# An antibody Fv against a putative Se/S carrier protein-like domain from Mahella

The binder covered a mostly helical surface of its target, the putative Se/S carrier protein-like domain-containing protein from Mahella. This patch and its adjoining loops offered basic side chains, hydrophobic residues and exposed backbone. All structures and binding outcomes described here were computed rather than measured.

Target sequence: MMDRVVVVRSRQQAFALENYLFSRGIKAAIASTPVGLGKGCSLSLWFYAKDTSLVASAIKALGIEIIGIYQKDNLNRWFKVSY

Starting Fv: VH: EVKLEESGGGLVQPGGSMKLSCAASGFTFSTNLFDWVRQSPEKGLEWVAEIGPSDSDVAIHYAESVKGRFTVSRDDSKSSVYLQMNSLRAEDTGIYYCSGDVIEYWGQGTLVTVSA VL: QVVLTQSPGIMSASPGEKVTITCSASSSVAVVYWFQQKPGTSPKLWIYSTRYLASGVPARFRGSGSGTSYSLTISRMEAEDAATYYCQQNYKLPITFGGGTKLEIK

Modelled complex:
Amino acid sequence: MMDRVVVVRSRQQAFALENYLFSRGIKAAIASTPVGLGKGCSLSLWFYAKDTSLVASAIKALGIEIIGIYQKDNLNRWFKVSY
Amino acid sequence: EVKLEESGGGLVQPGGSMKLSCAASGFTFSTNLFDWVRQSPEKGLEWVAEIGPSDSDVAIHYAESVKGRFTVSRDDSKSSVYLQMNSLRAEDTGIYYCSGDVIEYWGQGTLVTVSA
Amino acid sequence: QVVLTQSPGIMSASPGEKVTITCSASSSVAVVYWFQQKPGTSPKLWIYSTRYLASGVPARFRGSGSGTSYSLTISRMEAEDAATYYCQQNYKLPITFGGGTKLEIK
Repeated sequence: MMDRVVVVRSRQQAFALENYLFSRGIKAAIASTPVGLGKGCSLSLWFYAKDTSLVASAIKALGIEIIGIYQKDNLNRWFKVSY
Repeated sequence: EVKLEESGGGLVQPGGSMKLSCAASGFTFSTNLFDWVRQSPEKGLEWVAEIGPSDSDVAIHYAESVKGRFTVSRDDSKSSVYLQMNSLRAEDTGIYYCSGDVIEYWGQGTLVTVSA
Repeated sequence: QVVLTQSPGIMSASPGEKVTITCSASSSVAVVYWFQQKPGTSPKLWIYSTRYLASGVPARFRGSGSGTSYSLTISRMEAEDAATYYCQQNYKLPITFGGGTKLEIK
């Protein structure tokens, strides 16, 4: 289950991240931004927490200024994580 | 202070083998992605291989020209990246650079010469 | 693979001249990187993510572009800017580089 999300500023950012990760064989999906995280784009990049360092590399490689990376806790609340 | 230092280059005959090393310091090694890039007068800068962060699903990718002959690996306990080169050909001659933090930092390079 | 074509391959410029080097991609890339290399040294990151200057790069340098068309501009050529400049994309594997533009001072 994908339990982390990159909240981006535009659809183009989400698609760029997905393509970068896809080229490298990393599973990620574009889906709705979780309710309550929304100061960015309504679409976000969802991924597995174990791939966070590679996702961070993608963000750096593409020069993307994101809103943040968030993880769901065991109470179904979202919190910002460092990357 | 980020530092990358390549070593292990030299003269080798066609069909031979060689292992390059890249020692890294100044950043958290396990979260970093590394690339090998080579340079020759004939081909310019040419990407060779990439190895993903070791705290992720490690993704390894090769340029088509080296696939099956080269193997990239990493050893977190030594903060090092390696390039094992087998079945070397004259066209593999060049300066081999290790780069880190998404091709931001480059080492000084190590020369590999494949000549009879 | 994405082919990056740089133009021109070689050029000369007098001190104070405006210099423009172009990088054309065979398919859309999100960003390009630019590297400067002087003889006997490794490439240095010069411009990242299309338009941001790397640390220590003089303000006379500028990067721009999107999609398939990118450029590096020097507003006023200085002697120290004589070098070879490479563009690079890492958006899609394989990572690819342009063939380089050798910039010489007149």

Binder residues are labelled HC (heavy chain) or LC (light chain), and unlabelled residues belong to the target. Numbering is sequential along each chain and follows no antibody scheme. Each mutant was built on and compared with the reference, the best design up to that point, which was initially the starting Fv.

## LC N90W

Predicted affinity fell sharply with LC N90W, in CDR-L3. The asparagine had hydrogen-bonded to target R24 through its own backbone, whereas the mutant could not be placed reliably on the target. Tryptophan may have been too bulky for the site.

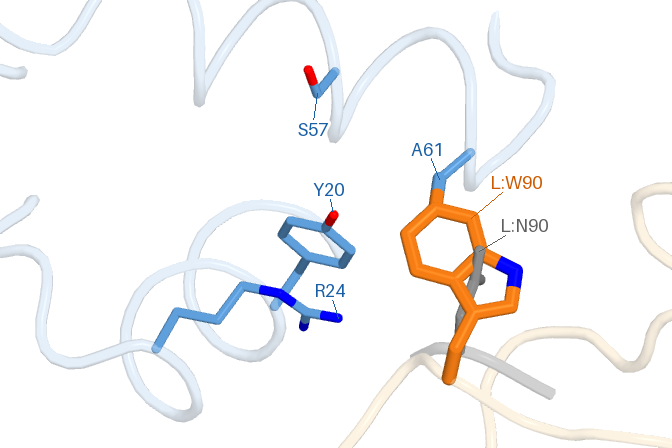
LC N90W, with the old side chain in gray, the new one in orange, and target Y20, R24, S57 and A61 in blue. Each close-up shows one of several predicted models, with close polar atoms joined by dashes; the description keeps to bonds found in a majority of the models.

## HC D55S

HC D55S, in CDR-H2, improved the modelled interface and became the reference. The aspartate had hydrogen-bonded to S53, while serine bonded to the backbone of K50. Nearby, HC S56 gained a hydrogen bond to D51, and HC D57 lost its salt bridge with K50. A small, neutral residue may have let this acidic loop settle more comfortably beside the negatively charged D51.

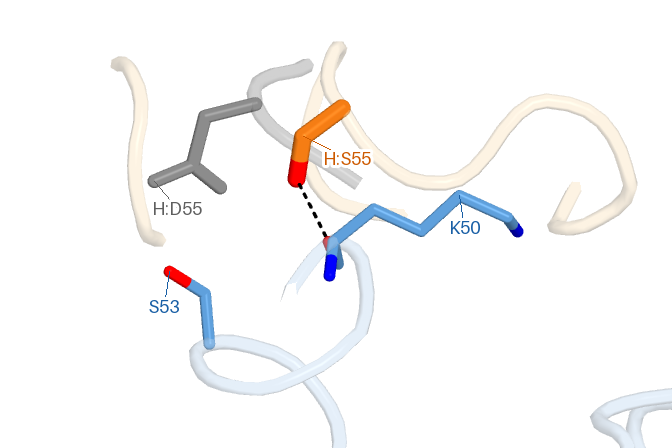
HC D55S with target K50 and S53.

## HC D101I + LC Y91L

Predicted affinity was essentially unchanged by HC D101I + LC Y91L, so the reference stayed. In CDR-H3, isoleucine still lay against K60 but could not form the aspartate's salt bridge. In CDR-L3, leucine kept the tyrosine's packing with A16, N19 and L62 without its hydrogen bond to N19. Shifts elsewhere, including a bond from LC Y33 to the K60 backbone, may have offset these losses.

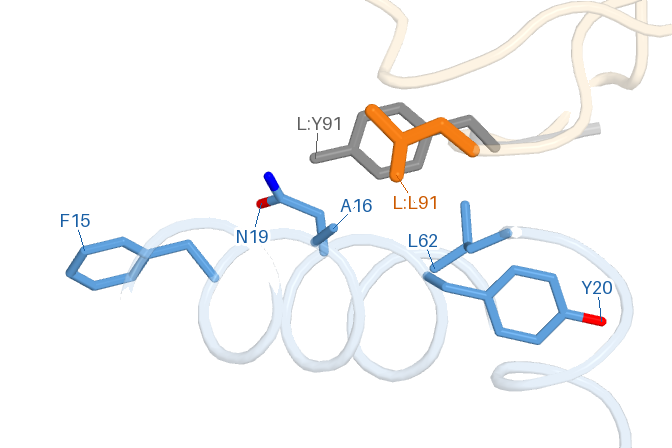
LC Y91L with target F15, A16, N19, Y20 and L62.

## HC L33R + HC S55D

The modelled interface deteriorated severely with HC L33R + HC S55D. The CDR-H1 leucine had only grazed L54 and S57. Arginine hydrogen-bonded to Y20 but brought positive charge close to R24, which lost its hydrogen bonds with HC H61 and LC N90. Restoring the CDR-H2 aspartate recovered the bond to S53 and cost the one between HC S56 and D51. Both charge repulsion and the reversal of a helpful substitution probably contributed.

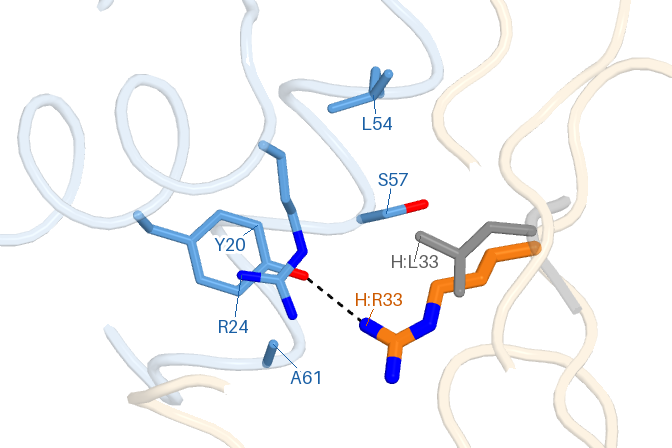
HC L33R with target Y20, R24, L54, S57 and A61.

## HC E50D + HC D101N

By the model, HC E50D + HC D101N was far less likely to bind. The original residues, in CDR-H2 and CDR-H3, had formed salt bridges with R24 and K60, respectively. Shortening the first and neutralizing the second could have weakened both pairings, but the mutant gave no dependable structure to confirm this.

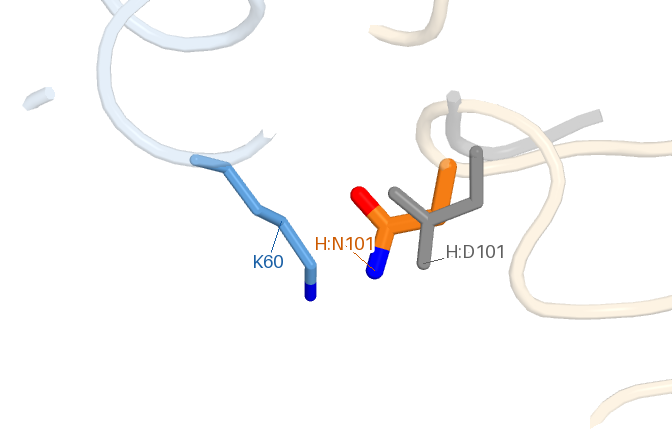
HC D101N with target K60.

## LC Y91L

On its own, LC Y91L left predicted affinity about level and was not kept. Leucine again rested against A16, N19 and L62 without the hydrogen bond to N19, while polar contacts rearranged around CDR-H2, R24 and K60. Hydrophobic packing therefore seemed to matter more at this CDR-L3 position than the tyrosine hydroxyl.

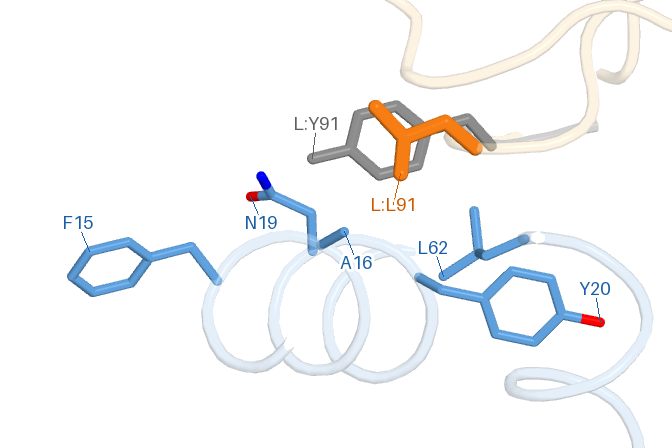
LC Y91L beside target F15, A16, N19, Y20 and L62.

## HC L33Y + LC Y52Q

HC L33Y + LC Y52Q was predicted to diminish binding. The CDR-H1 tyrosine packed against R24, L54 and S57, where leucine had made little contact, and the CDR-L2 glutamine lost a faint contact with G63. Meanwhile, HC P53 lost its packing with S53, and HC S55 and HC S56 lost their hydrogen bonds. The new ring may have displaced CDR-H2, although neither substitution was tested alone.

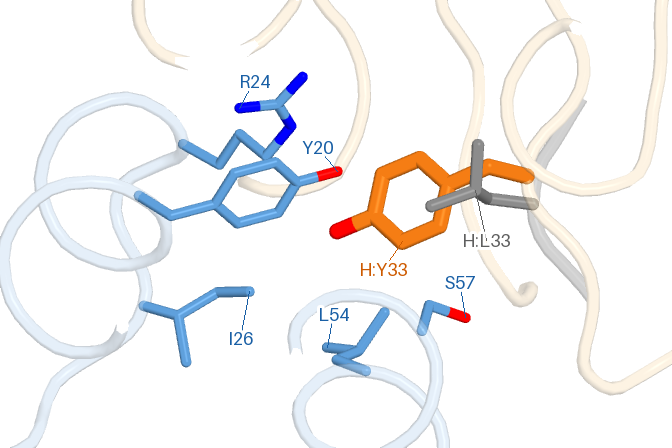
HC L33Y with target Y20, R24, I26, L54 and S57.

## HC A59G + LC Y33I

With HC A59G + LC Y33I, predicted affinity decreased steeply. The CDR-H2 alanine had only brushed L54, while the CDR-L1 tyrosine had pressed against A61 and hydrogen-bonded to its backbone. No trustworthy complex emerged for the mutant. Isoleucine lacks a hydrogen-bonding side chain and glycine makes loops more flexible, so either could have been responsible.

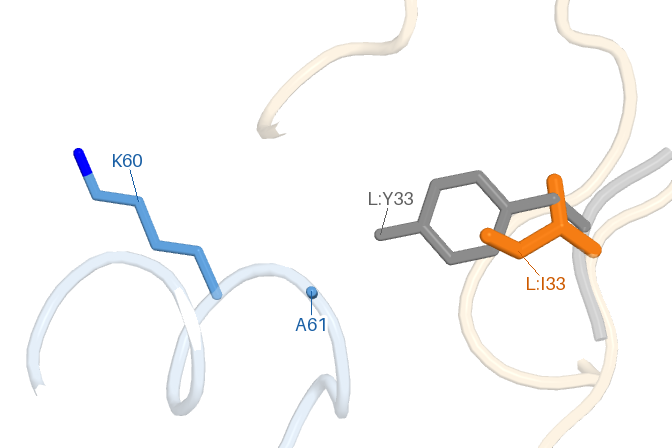
LC Y33I with target K60 and A61.

## LC V32M + LC R51S

Predicted affinity rose with LC V32M + LC R51S, and both substitutions joined the reference. Neither position, in CDR-L1 and CDR-L2 respectively, touched the target consistently before or after, so direct contacts did not explain the gain. Altered loop support or reduced positive charge near a basic surface might have helped.

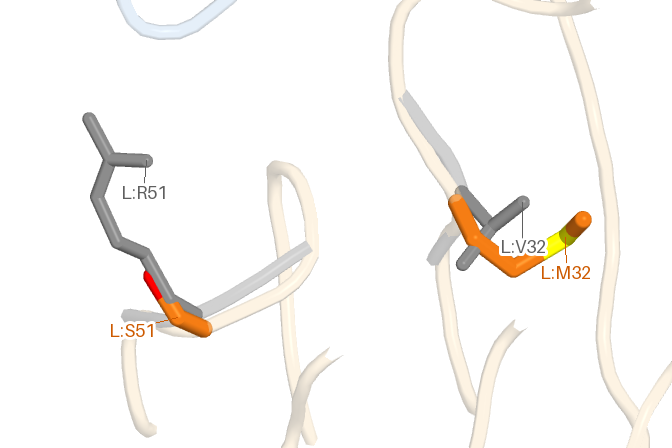
LC V32M + LC R51S, with no target residue close enough to be drawn.

## HC E104W + LC Y33I

HC E104W + LC Y33I made the Fv much less likely to bind, by the model. In CDR-H3, tryptophan replaced the salt bridge to K60 with packing and a hydrogen bond to that residue's backbone. In CDR-L1, isoleucine scarcely reached A61, which tyrosine had both packed against and bonded to. Both mutants containing LC Y33I fared badly, suggesting that the tyrosine mattered, though the lost charge pair may also have contributed here.

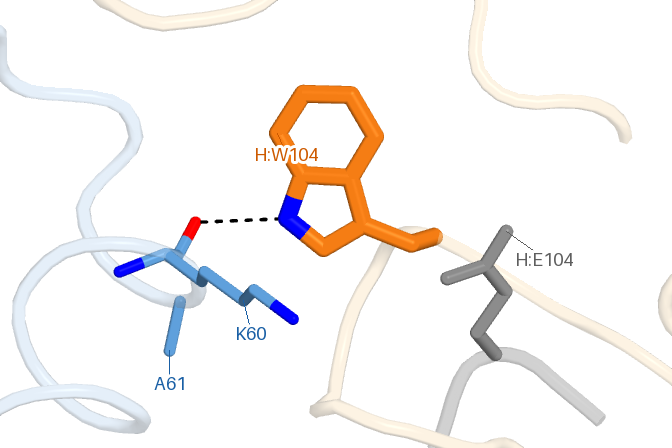
HC E104W with target K60 and A61.

## HC V102S + LC S49E

A large fall in predicted affinity followed HC V102S + LC S49E. The CDR-H3 valine had sat against S57 and A61, and the CDR-L2 serine had hydrogen-bonded to the backbone of A61 and G63. The mutant's binding mode was uncertain. Plausibly, the new serine offered too little hydrophobic surface, or glutamate was too long and too charged to lie against the target backbone.

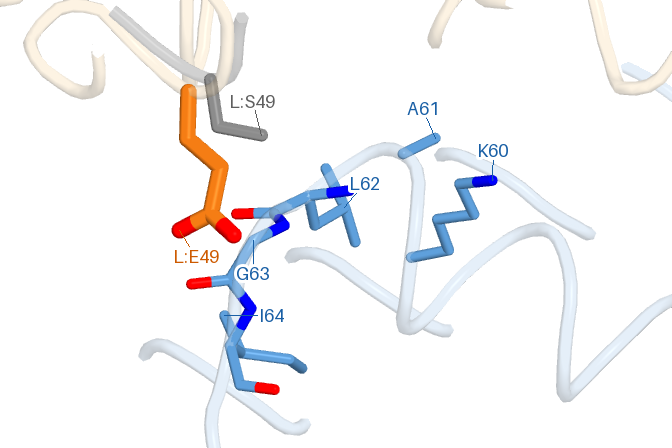
LC S49E laid onto the earlier design's pose, with target K60, A61, L62, G63 and I64.

## LC L93N

LC L93N, in CDR-L3, was predicted to diminish binding greatly. Leucine had lain along R24 while its backbone hydrogen-bonded to S23, and the mutant found no convincing position on the target. Because asparagine could in principle make the same backbone bond, the loss of nonpolar packing was the likelier cause.

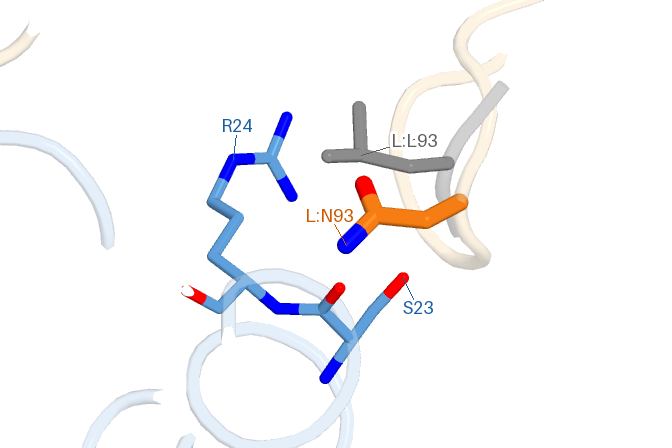
LC L93N laid onto the earlier design's pose, with target S23 and R24.

## HC P53M

HC P53M, in CDR-H2, caused the modelled interface to deteriorate markedly. Proline had nestled against S53 and L54, but methionine kept only the S53 contact. The hydrogen bonds from HC S55 to K50 and from HC S56 to D51 also disappeared, suggesting that the rigid proline had held the loop in shape.

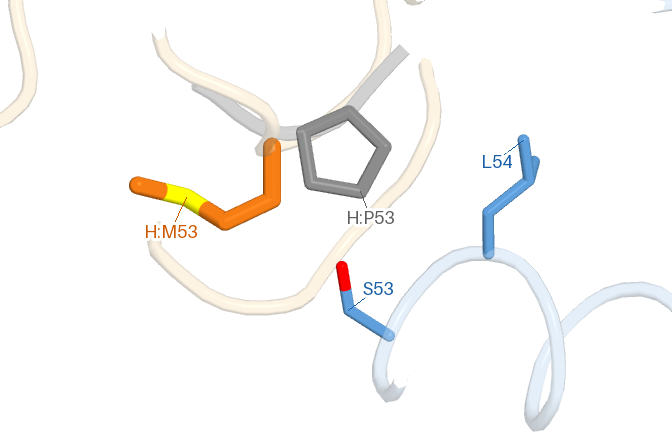
HC P53M with target S53 and L54.

## HC V58I + LC Y52Q

Predicted affinity decreased with HC V58I + LC Y52Q. The CDR-H2 valine had skimmed R24, G25 and I26, and the larger isoleucine packed against I26. In CDR-L2, glutamine lost the slight contact with G63, and LC S49 lost its bond to the A61 backbone. LC Y52Q had now appeared in two poorer mutants, which cast suspicion on it without isolating its effect.

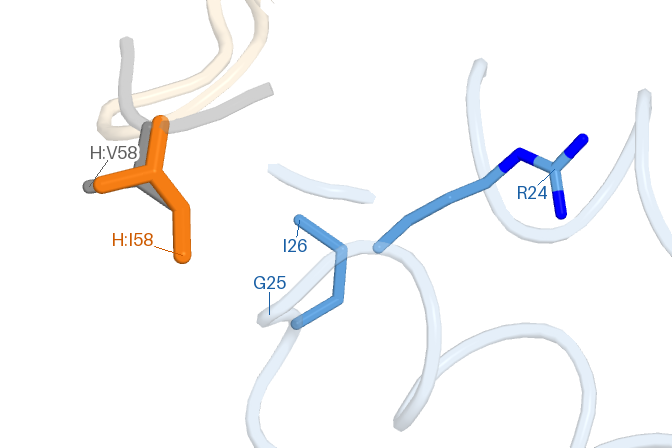
HC V58I with target R24, G25 and I26.

## HC V58E + LC N90L

HC V58E + LC N90L was predicted to boost binding and became the reference. The CDR-H2 glutamate, like valine before it, only lightly touched R24 and G25. The CDR-L3 leucine kept the backbone hydrogen bond to R24 and added packing against Y20 and A61. Elsewhere, HC D101 lost its packing with K60 but retained the salt bridge.

Leucine may have filled a hydrophobic space too small for the tryptophan tried earlier, and glutamate may have complemented the charge of R24. Their contributions could not be separated.

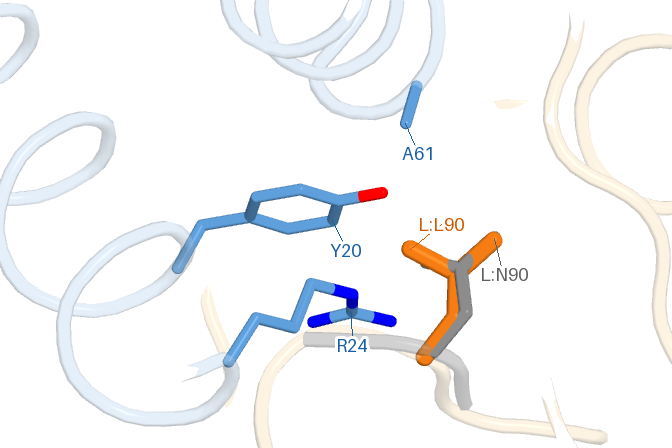
LC N90L with target Y20, R24 and A61.

## HC E50Y

The HC E50Y mutant was less likely to bind, by the model. This CDR-H2 substitution exchanged a salt bridge with R24 for packing against it. New contacts from HC S56 to L54 and from the LC Y91 backbone to R24 apparently did not make up for the lost charge pairing.

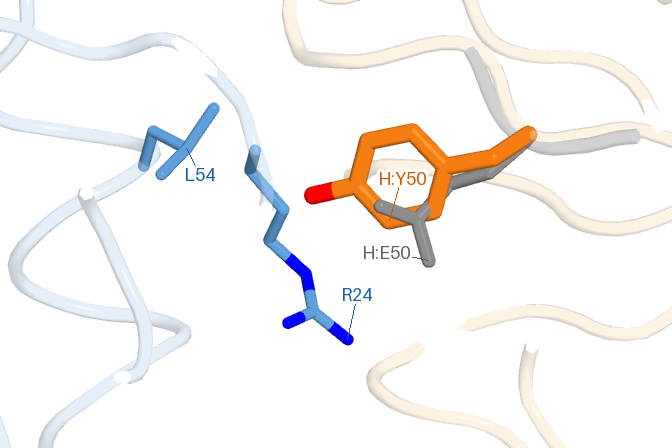
HC E50Y with target R24 and L54.

## HC S56I

Predicted affinity fell substantially with HC S56I, in CDR-H2. Serine had hydrogen-bonded to D51, whereas isoleucine made only glancing contact with I26, K50 and D51. LC Y33 also lost its packing against A61. A branched, nonpolar side chain probably suited this charged target loop poorly.

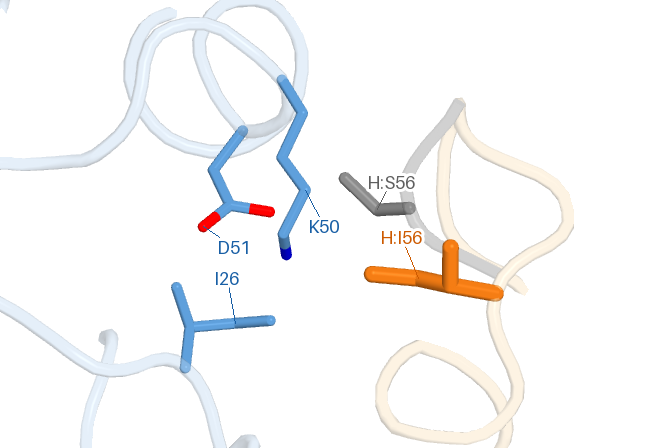
HC S56I with target I26, K50 and D51, the old binder laid onto the new pose.

## HC D55S + HC V58E + LC V32M + LC R51S + LC N90L

The best design overall carried these five substitutions. Its predicted affinity was far higher than that of the starting Fv, and its interface was modelled with confidence.

Final Fv: VH: EVKLEESGGGLVQPGGSMKLSCAASGFTFSTNLFDWVRQSPEKGLEWVAEIGPSSSDEAIHYAESVKGRFTVSRDDSKSSVYLQMNSLRAEDTGIYYCSGDVIEYWGQGTLVTVSA VL: QVVLTQSPGIMSASPGEKVTITCSASSSVAVMYWFQQKPGTSPKLWIYSTSYLASGVPARFRGSGSGTSYSLTISRMEAEDAATYYCQQLYKLPITFGGGTKLEIK

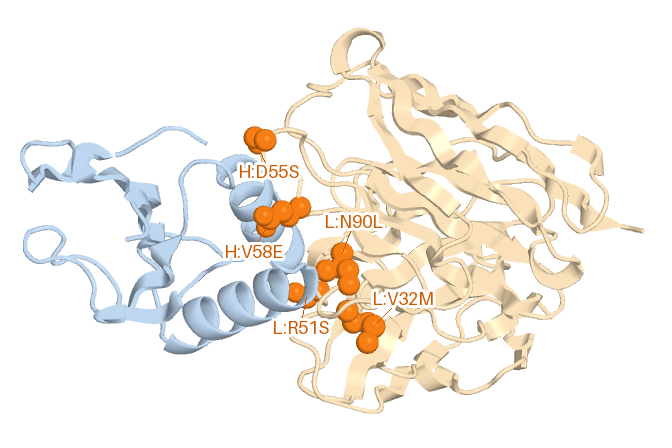
The whole final complex, with the target in pale blue, the binder in pale orange, and side chains that differ from the start as orange spheres.

## What the predictions favored

Around target R24, the predictions favored an acidic partner combined with packing: glutamate at HC 50 and leucine at LC 93, alongside the framework residue HC H61, which was never varied. At LC 90, leucine reached Y20 and A61 as part of an improved pair. LC 91 accepted either tyrosine or leucine against A16, N19 and L62.

Along the stretch from S57 to G63, the favored designs kept HC V102 for packing, LC Y33 and LC S49 for hydrogen bonds to the target backbone, and HC D101 and HC E104 opposite K60. This evidence came from paired substitutions, one of which showed that the HC D101 charge could be lost at little predicted cost. Against K50 to L54, the preference was for proline at HC 53 and small, neutral, polar serines at HC 55 and HC 56.

The predictions argued against tryptophan at LC 90, asparagine in place of the nonpolar LC L93, tyrosine in place of the acidic HC E50, and larger hydrophobic residues at HC 53 or HC 56. Less directly, they discouraged enlarging HC L33, bringing positive charge near R24, or replacing LC Y33 or LC Y52.